# Nanobody variants against a bacterial TrpR-like protein

Target, a bacterial TrpR-like protein: MAKTERKERSQALYETILKLKDLDECRKFFEDLCTPTELQSMEQRFDVAVYLQQGLVYLDILEKTGASSATISRVRRSMLEGGAGGVVRDIIIREGLDKKD

Starting nanobody (VHH), numbered sequentially: QVQLVETGGGLVQAGGSLRLSCAASGSTFSLLGSGWFRQAPGKEREFVATIALRYGNTYYADSVKGRFTISRDNGKNMVYLQMHSLKPEDTAIYYCAASSRFRIRSPEEADYWGQGTQVTVSS

Predicted complex (target, then binder):
């Protein structure tokens, strides 16, 4: 990333993701493209997002996920400032992962 | 590819308690939600409770709120329904359900079903 110009974004990955048929295929797709560490980091960030939406405090989220306070703060900022983070928050709410009965 | 087996049903007096268990086996890695439904004679299968397996979010039918508690033990691939203050109206065959959805609030959302366990509440 040493260039002064921004690299054009590819759409091919995202269009391919839209073709995944079920959970098993989705998991294997990401296992093919990502290292175990990369997967674990993304999974951890999603867990953090869910627990933030449930209203857990940072210490509790750290205990449940092992995520650093820096990671928790980064996820929180993404969800509050909109953009891509707003989509994750919206889906968490739509799926009912943010509350109990 | 997933098998669900319910246990813990039986005959109990009104006001009593029972704990139902649901053991999942097979390709359980794709399961995201589980739940309990029940069917009384001559009636349709009705929703009782559901749980999101990883995060623990629960949802209950109004008729059982405060009396029933759904829980899970992911290490054992078990889901439980603890029933208290049982009424004759709770008499039914109880079915465990599982799905690739986080919540199962209607029969159409279930991918897998157990064979059921009978709960009979005498007055």

All structures and effects described here were computed rather than measured.

## 1. R54Q and Y59R

The R54Q/Y59R variant was predicted to bind less tightly than the reference, meaning the best design so far, here the starting nanobody. In CDR2, Arg54 had formed a salt bridge with Asp47 on a target helix, whereas the uncharged glutamine made only a hydrogen bond. Tyr59 had packed against Asp101 at the target's C-terminus, which Arg59 scarcely reached despite its complementary charge. Both changes were discarded.

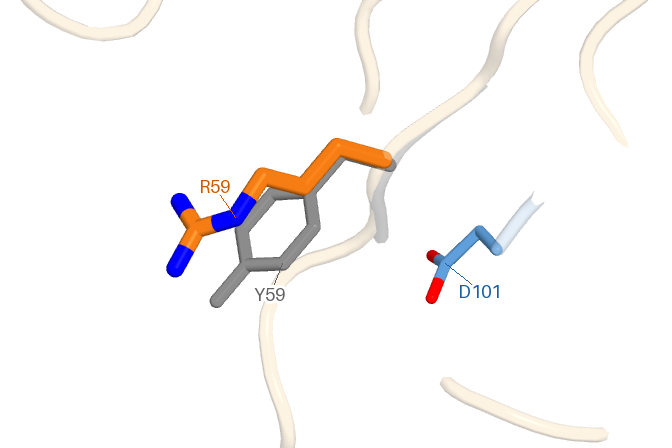
Y59R near target Asp101, with the old side chain in gray, the new one in orange and target residues in blue. Throughout, dashed lines are the polar contacts of just the one model drawn; a bond that most other predictions lack is treated as absent in the text.

## 2. R54S, Y55K and Y59R

With R54S, Y55K and Y59R, the binder was expected to bind far less strongly, and it could not be placed reliably on the target. In the reference, Tyr55 of CDR2 lay against target Phe46, Asp47, Val50, Tyr51 and Leu97 and hydrogen-bonded to Asp47. A flexible, charged lysine probably suited this largely nonpolar patch poorly, and serine could not replace the neighbouring salt bridge. The reference stood.

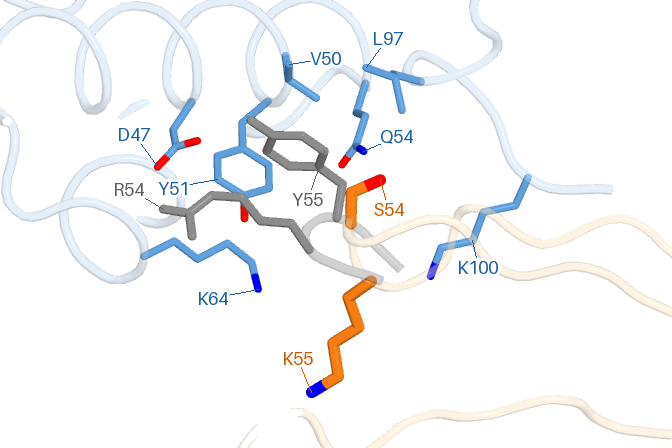
Y55K and R54S, laid onto the earlier design's pose, with target residues including Asp47, Val50, Tyr51 and Leu97.

## 3. R54L and Y59F

By the model's reckoning, the R54L/Y59F variant was a far weaker binder than the reference. Its position on the target was uncertain, so new contacts could not be assigned. Leucine offered no charge to pair with target Asp47, while phenylalanine kept the ring that had packed on Asp101. R54L was therefore the likelier cause, and the pair was dropped.

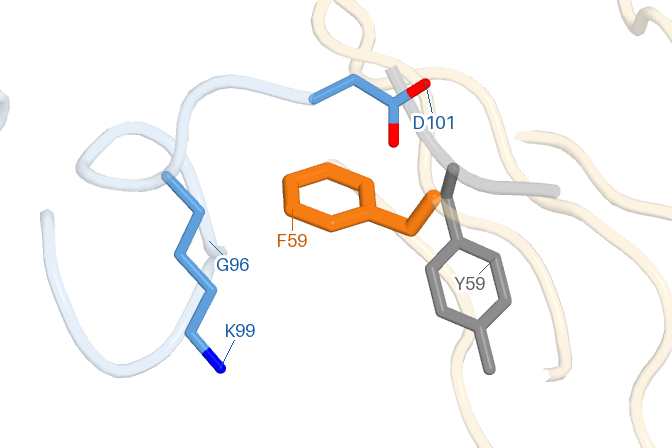
Y59F beside target Gly96, Lys99 and Asp101.

## 4. S30I and Y59W

The S30I/Y59W variant was predicted to bind more tightly and became the reference. In CDR1, Ile30 only grazed target Leu23, as serine had. The larger ring of Trp59 packed on Gly96 in the target's C-terminal loop instead of on Asp101, and framework Lys65 lost its salt bridge to Asp101. Glycine leaves the backbone accessible to a flat ring, which may have helped, although neither change was tested alone.

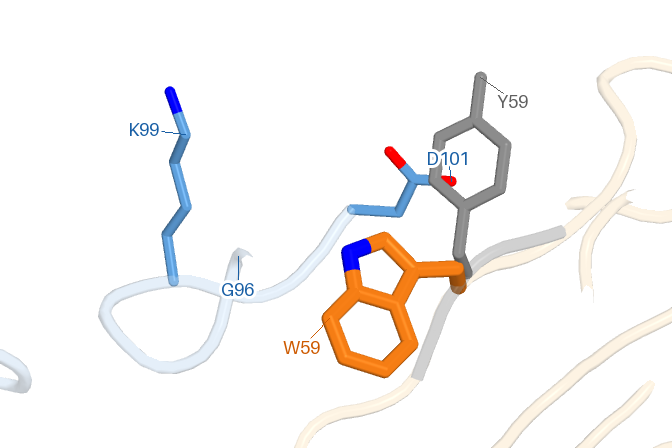
Y59W with target Gly96, Lys99 and Asp101.

## 5. F29Y and T58P

After F29Y and T58P, the binder was expected to bind about as strongly as before. Tyr29 in CDR1 packed on target Arg27 just as phenylalanine had. In CDR2, Thr58 had shared a backbone hydrogen bond with target Asp101, while Pro58 only brushed Lys100 and Asp101. That loss carried no evident net cost, and the reference was retained.

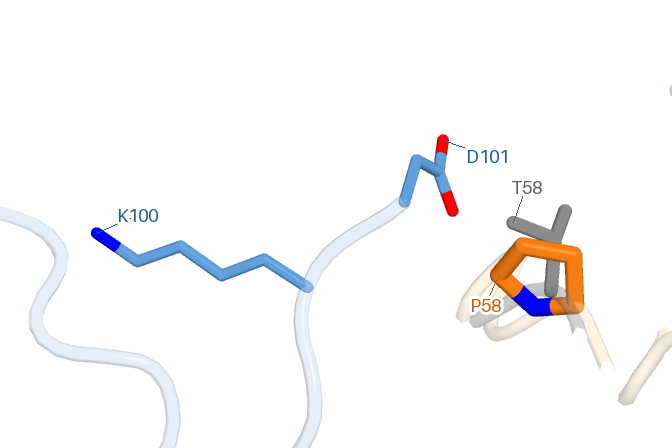
T58P next to target Lys100 and Asp101.

## 6. F29I and R103K

The model rated the F29I/R103K variant about as good a binder as the reference. Ile29 gave up most of the ring's contact with target Arg27. In CDR3, Arg103 had hydrogen-bonded to the backbone of target Arg94, and Lys103 bonded to that of Glu95 instead. The binder's Thr58 also lost its backbone bond to Asp101. These interactions appeared to be adjustable, but neither change was adopted.

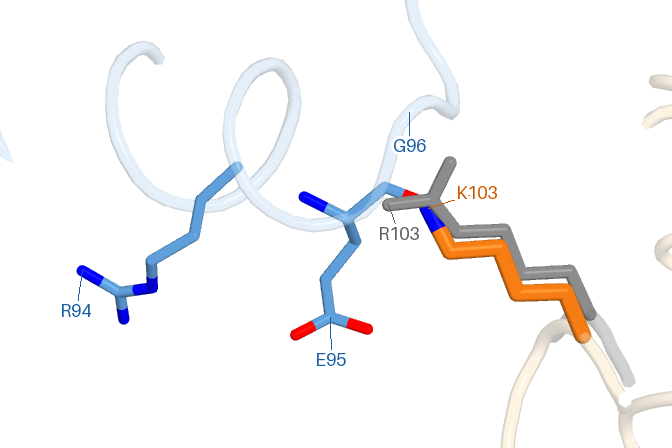
R103K with target Arg94, Glu95 and Gly96.

## 7. F29Y, W59F and R103F

The variant combining F29Y, W59F and R103F was predicted to bind more tightly and replaced the reference. Tyr29 still packed on target Arg27, and it added a hydrogen bond to Asp24. Phe59 lay along target Lys99, Lys100 and Asp101 rather than on Gly96. Phe103 exchanged the backbone hydrogen bond to Arg94 for packing on target Gly96 and Leu97.

The two phenylalanines thus covered adjoining stretches of the target's loop, a plausible source of the gain. The tolerance of Phe59 here also strengthened the case against R54L in variant 3.

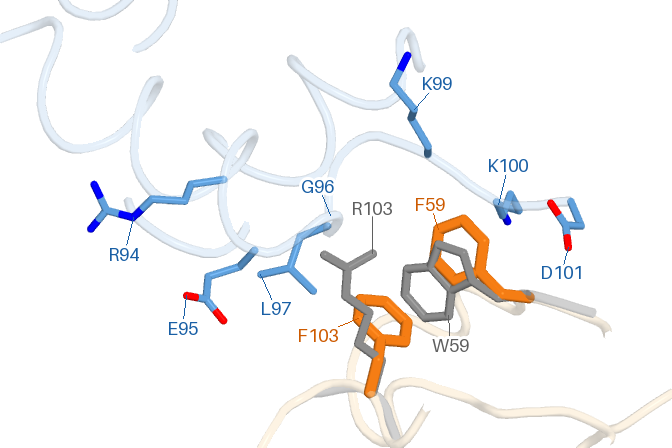
W59F and R103F with target Arg94 to Leu97 and Lys99 to Asp101.

## 8. Y29L and Y55E

With Y29L and Y55E, the binder was expected to bind far less strongly, and no dependable binding mode emerged. Leucine lacked the ring and hydroxyl with which Tyr29 had engaged target Arg27 and Asp24. Glutamate would have replaced the extensive packing of Tyr55 with a negative charge near target Asp47. Since an aliphatic residue at position 29 had been tolerated in variant 6, Y55E seemed the more damaging change. Both were set aside.

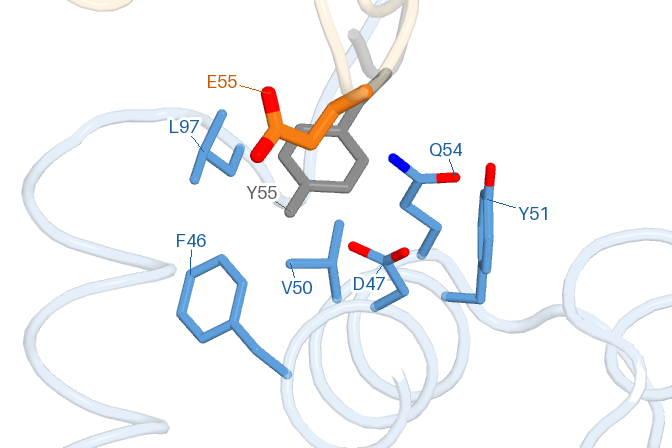
Y55E among target Phe46, Asp47, Val50, Tyr51, Gln54 and Leu97.

## 9. Y55L, F59W and F102M

By the model's reckoning, the Y55L/F59W/F102M variant was a far weaker binder, with no well-defined placement. Leu55 was nonpolar but could supply neither a broad ring nor the hydrogen bond to target Asp47. Methionine replaced the CDR3 ring that had packed on target Glu95 and Leu97. Trp59 had been accommodated earlier, so suspicion fell on positions 55 and 102. The reference was unchanged.

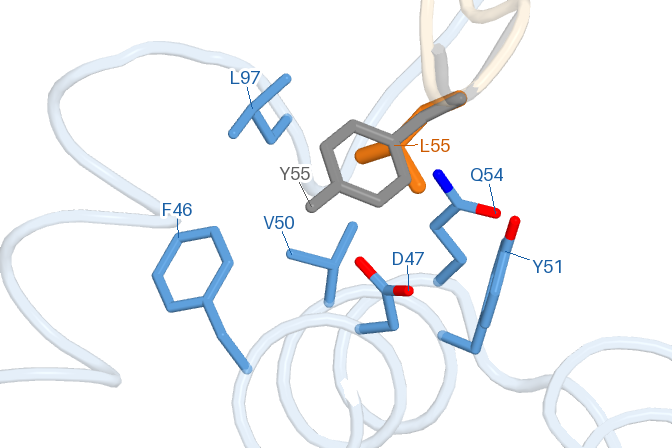
Y55L, laid onto the earlier design's pose, with target residues including Asp47, Val50, Tyr51 and Leu97.

## 10. R54K, N57G and F103I

The R54K/N57G/F103I variant was predicted to bind far less tightly and was discarded, even though Lys54 preserved the salt bridge to target Asp47. Asn57 in CDR2 had hydrogen-bonded to target Gln54 and to the backbone of Leu97 and Lys99, and had packed on Leu97. Glycine merely skimmed Lys99 and Lys100. Ile103 left Gly96 and Leu97 and hardly reached Glu95.

The binder's Phe59 and Phe102 also lost their packing on target Lys100 and Glu95, respectively. A loosened hold on the C-terminal region probably accounted for much of the decline.

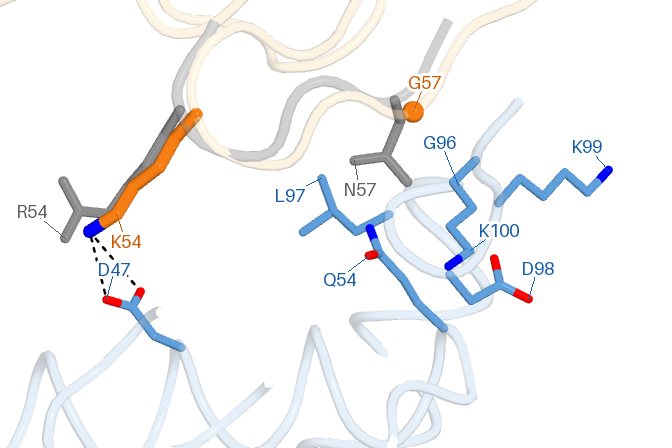
N57G and R54K with target Asp47, Gln54 and Gly96 to Lys100.

## 11. L32P, Y55Q and N57F

After L32P, Y55Q and N57F, the binder was expected to bind far less strongly, and its orientation was unresolved. Leu32 had packed on target Leu23, and proline may have distorted CDR1. Gln55 could form hydrogen bonds but had no ring for the nonpolar patch. Phe57 lacked the amide suited to bonding with the target's loop backbone. Any of these could have contributed, and none was kept.

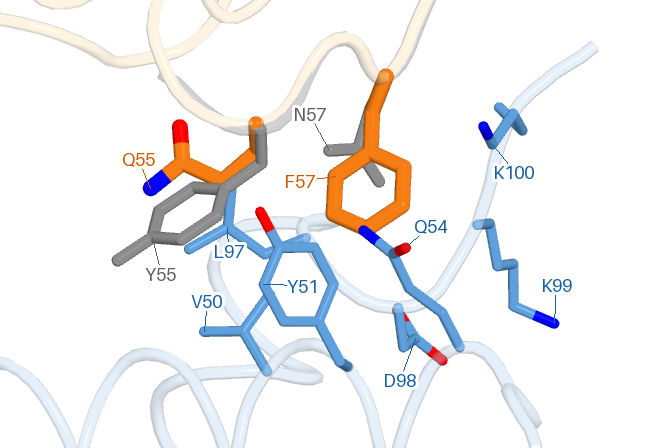
Y55Q and N57F, laid onto the earlier design's pose, with target Val50, Tyr51, Gln54 and Leu97 to Lys100.

## 12. F59Y and F103R

The model rated the F59Y/F103R variant, which restored two starting residues, a weaker binder than the reference. Tyr59 hydrogen-bonded to the backbone of target Gly96 and Lys99 and packed on Gly96 and Asp101, but no longer on the two lysines. Arg103 traded packing on Gly96 and Leu97 for bonds to the backbone of Arg94 and Glu95. The binder's Lys65 regained its salt bridge to Asp101, and its Ser100 packed on target Leu23.

The added polar contacts did not compensate, perhaps because exposed hydrogen bonds compete with water. Both phenylalanines were retained.

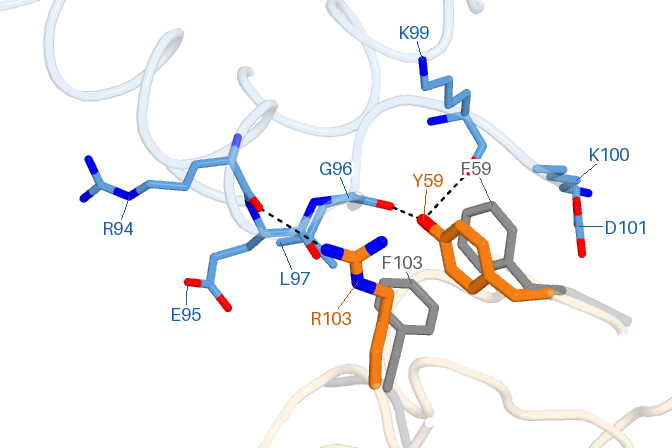
F59Y and F103R with target Arg94 to Leu97 and Lys99 to Asp101.

## 13. I30F and F59K

The I30F/F59K variant was predicted to bind less tightly, and the reference stood. Phe30 packed on target Leu23, which isoleucine had only grazed, but Tyr29 lost its hydrogen bond to Asp24. Lys59 abandoned the target's last three residues and made only marginal contact with Gly96. The backbone bonds from binder Thr58 and Tyr60 to Asp101 disappeared too, suggesting that the ring at position 59 had helped to position the target's tail.

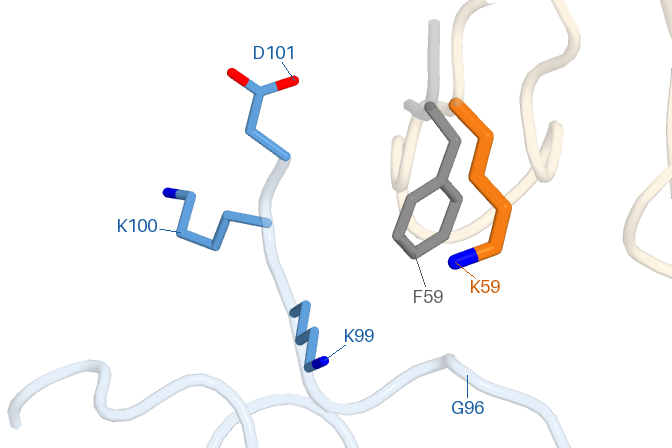
F59K with target Gly96, Lys99, Lys100 and Asp101.

## 14. L32M, F59G and F102L

With L32M, F59G and F102L, the binder was expected to bind far less strongly. Met32 maintained the packing on target Leu23, but Gly59 made no persistent contact, and Leu102 kept Leu97 while losing Glu95. Binder Thr58 and Tyr60 again lost their backbone bonds to Asp101, and Tyr60 its packing as well. Removing both rings probably left the target's C-terminal region poorly supported. The variant was dropped.

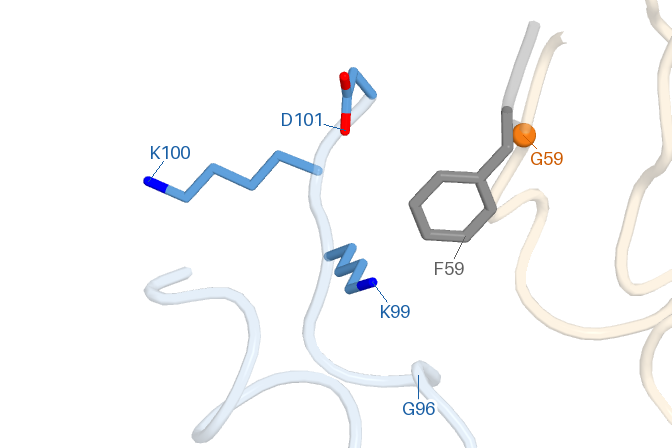
F59G with target Gly96, Lys99, Lys100 and Asp101.

## 15. Y29L and Y55A

By the model's reckoning, the Y29L/Y55A variant was a far weaker binder, and it too lacked a credible placement. It differed from variant 8 only in having a small neutral residue at position 55, so repulsion from target Asp47 was not needed to explain that earlier result. Loss of the Tyr55 ring and hydroxyl fitted both, although Y29L could have contributed. Neither change was adopted.

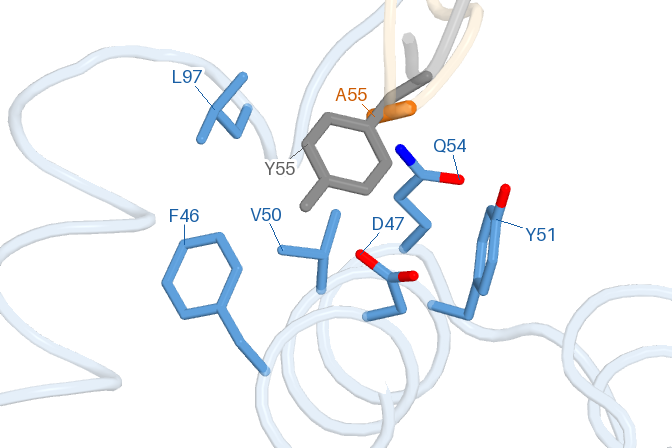
Y55A among target Phe46, Asp47, Val50, Tyr51, Gln54 and Leu97.

## 16. R54F, F59Y and F102L

The R54F/F59Y/F102L variant was predicted to bind far less tightly and was discarded. Phe54 rested on target Asp47 without balancing its charge. Tyr59 moved from the terminal lysines toward Gly96, bonding to its backbone while still packing on Asp101, and Leu102 again contacted Leu97 but not Glu95. Binder Tyr29 also lost Asp24 and Arg27, suggesting that the disturbance extended to CDR1.

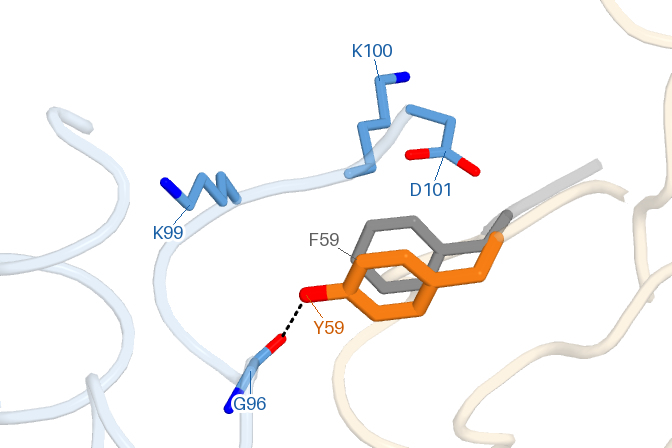
F59Y with target Gly96, Lys99, Lys100 and Asp101.

## 17. I30L and T58P

After I30L and T58P, the binder was expected to bind more strongly, and this variant became the reference. Leu30 packed on target Asp24, which isoleucine had scarcely touched. Pro58 packed on target Lys100 and preserved the backbone bond to Asp101. The binder's Asn57 gained a bond to the Gly96 backbone and packing on Lys100, but lost its bond to target Gln54 and its packing on Leu97. Lys65 recovered its salt bridge to Asp101, while Tyr29 lost its bond to Asp24.

Proline may have stiffened CDR2 in a useful shape. However, T58P had brought no net gain in variant 5, so any benefit may have depended on the surrounding sequence, or the improvement may have come from Leu30.

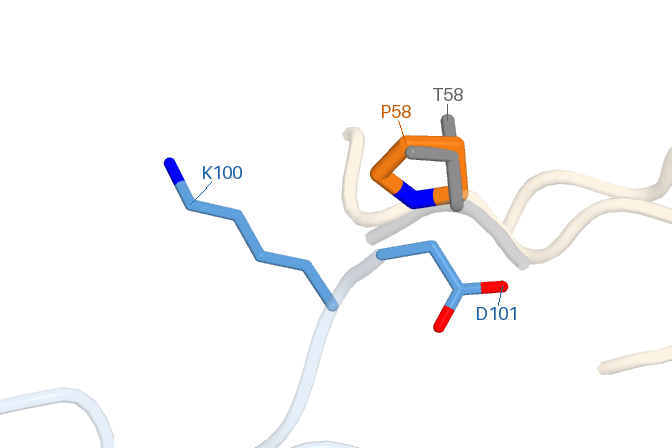
T58P with target Lys100 and Asp101.

## 18. R54H and Y55V

The model rated the R54H/Y55V variant a far weaker binder, leaving the reference in place. His54 packed on target Asp47 and hydrogen-bonded to it, but the salt bridge was gone. The short Val55 reached only Val50 and Tyr51, losing Phe46, Leu97 and both its packing and hydrogen bond with Asp47. Binder Ser100 also parted from target Leu23. Valine appeared too small to span the target's helix and loop as tyrosine had.

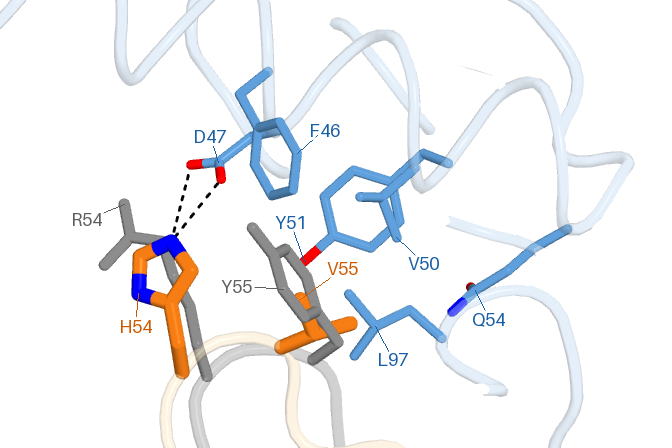
Y55V and R54H with target Phe46, Asp47, Val50, Tyr51, Gln54 and Leu97.

## Final design and what the predictions favored

Variant 17 was the best design overall, differing from the start by F29Y, S30L, T58P, Y59F and R103F. Its interface was modelled with confidence, and it was predicted to bind far more tightly than the starting nanobody.

Final nanobody: QVQLVETGGGLVQAGGSLRLSCAASGSTYLLLGSGWFRQAPGKEREFVATIALRYGNPFYADSVKGRFTISRDNGKNMVYLQMHSLKPEDTAIYYCAASSRFFIRSPEEADYWGQGTQVTVSS

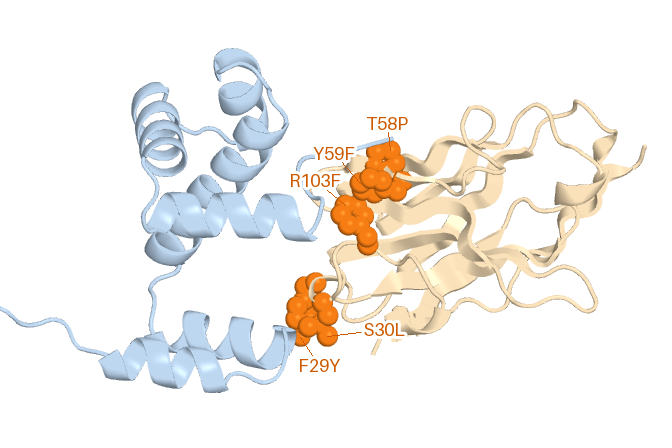
The final complex, with the target in pale blue, the binder in pale orange and side chains that differ from the start as orange spheres.

The predictions favored a CDR2 anchor in which Arg54 paired with target Asp47, while Tyr55 bonded to the same residue and covered the patch formed by Phe46, Val50, Tyr51 and Leu97. Every variant that replaced either anchor residue fared worse, though always alongside other changes.

Along the target's C-terminal region, the preferred binder had the small amide of Asn57 for backbone hydrogen bonds and phenylalanines at positions 59, 102 and 103 for packing. Pro58, Tyr60 and Lys65 secured the terminal Asp101. CDR1 appeared more permissive, with Tyr29, Leu30 and Leu32 resting on target Arg27, Asp24 and Leu23, respectively.

The predictions argued against removing the positive charge at binder position 54, the tyrosine at 55, the amide at 57 or the ring at 102, and against basic residues or glycine at 59. They also gave no support to exchanging the aromatic packing at positions 59 and 103 for additional hydrogen bonds.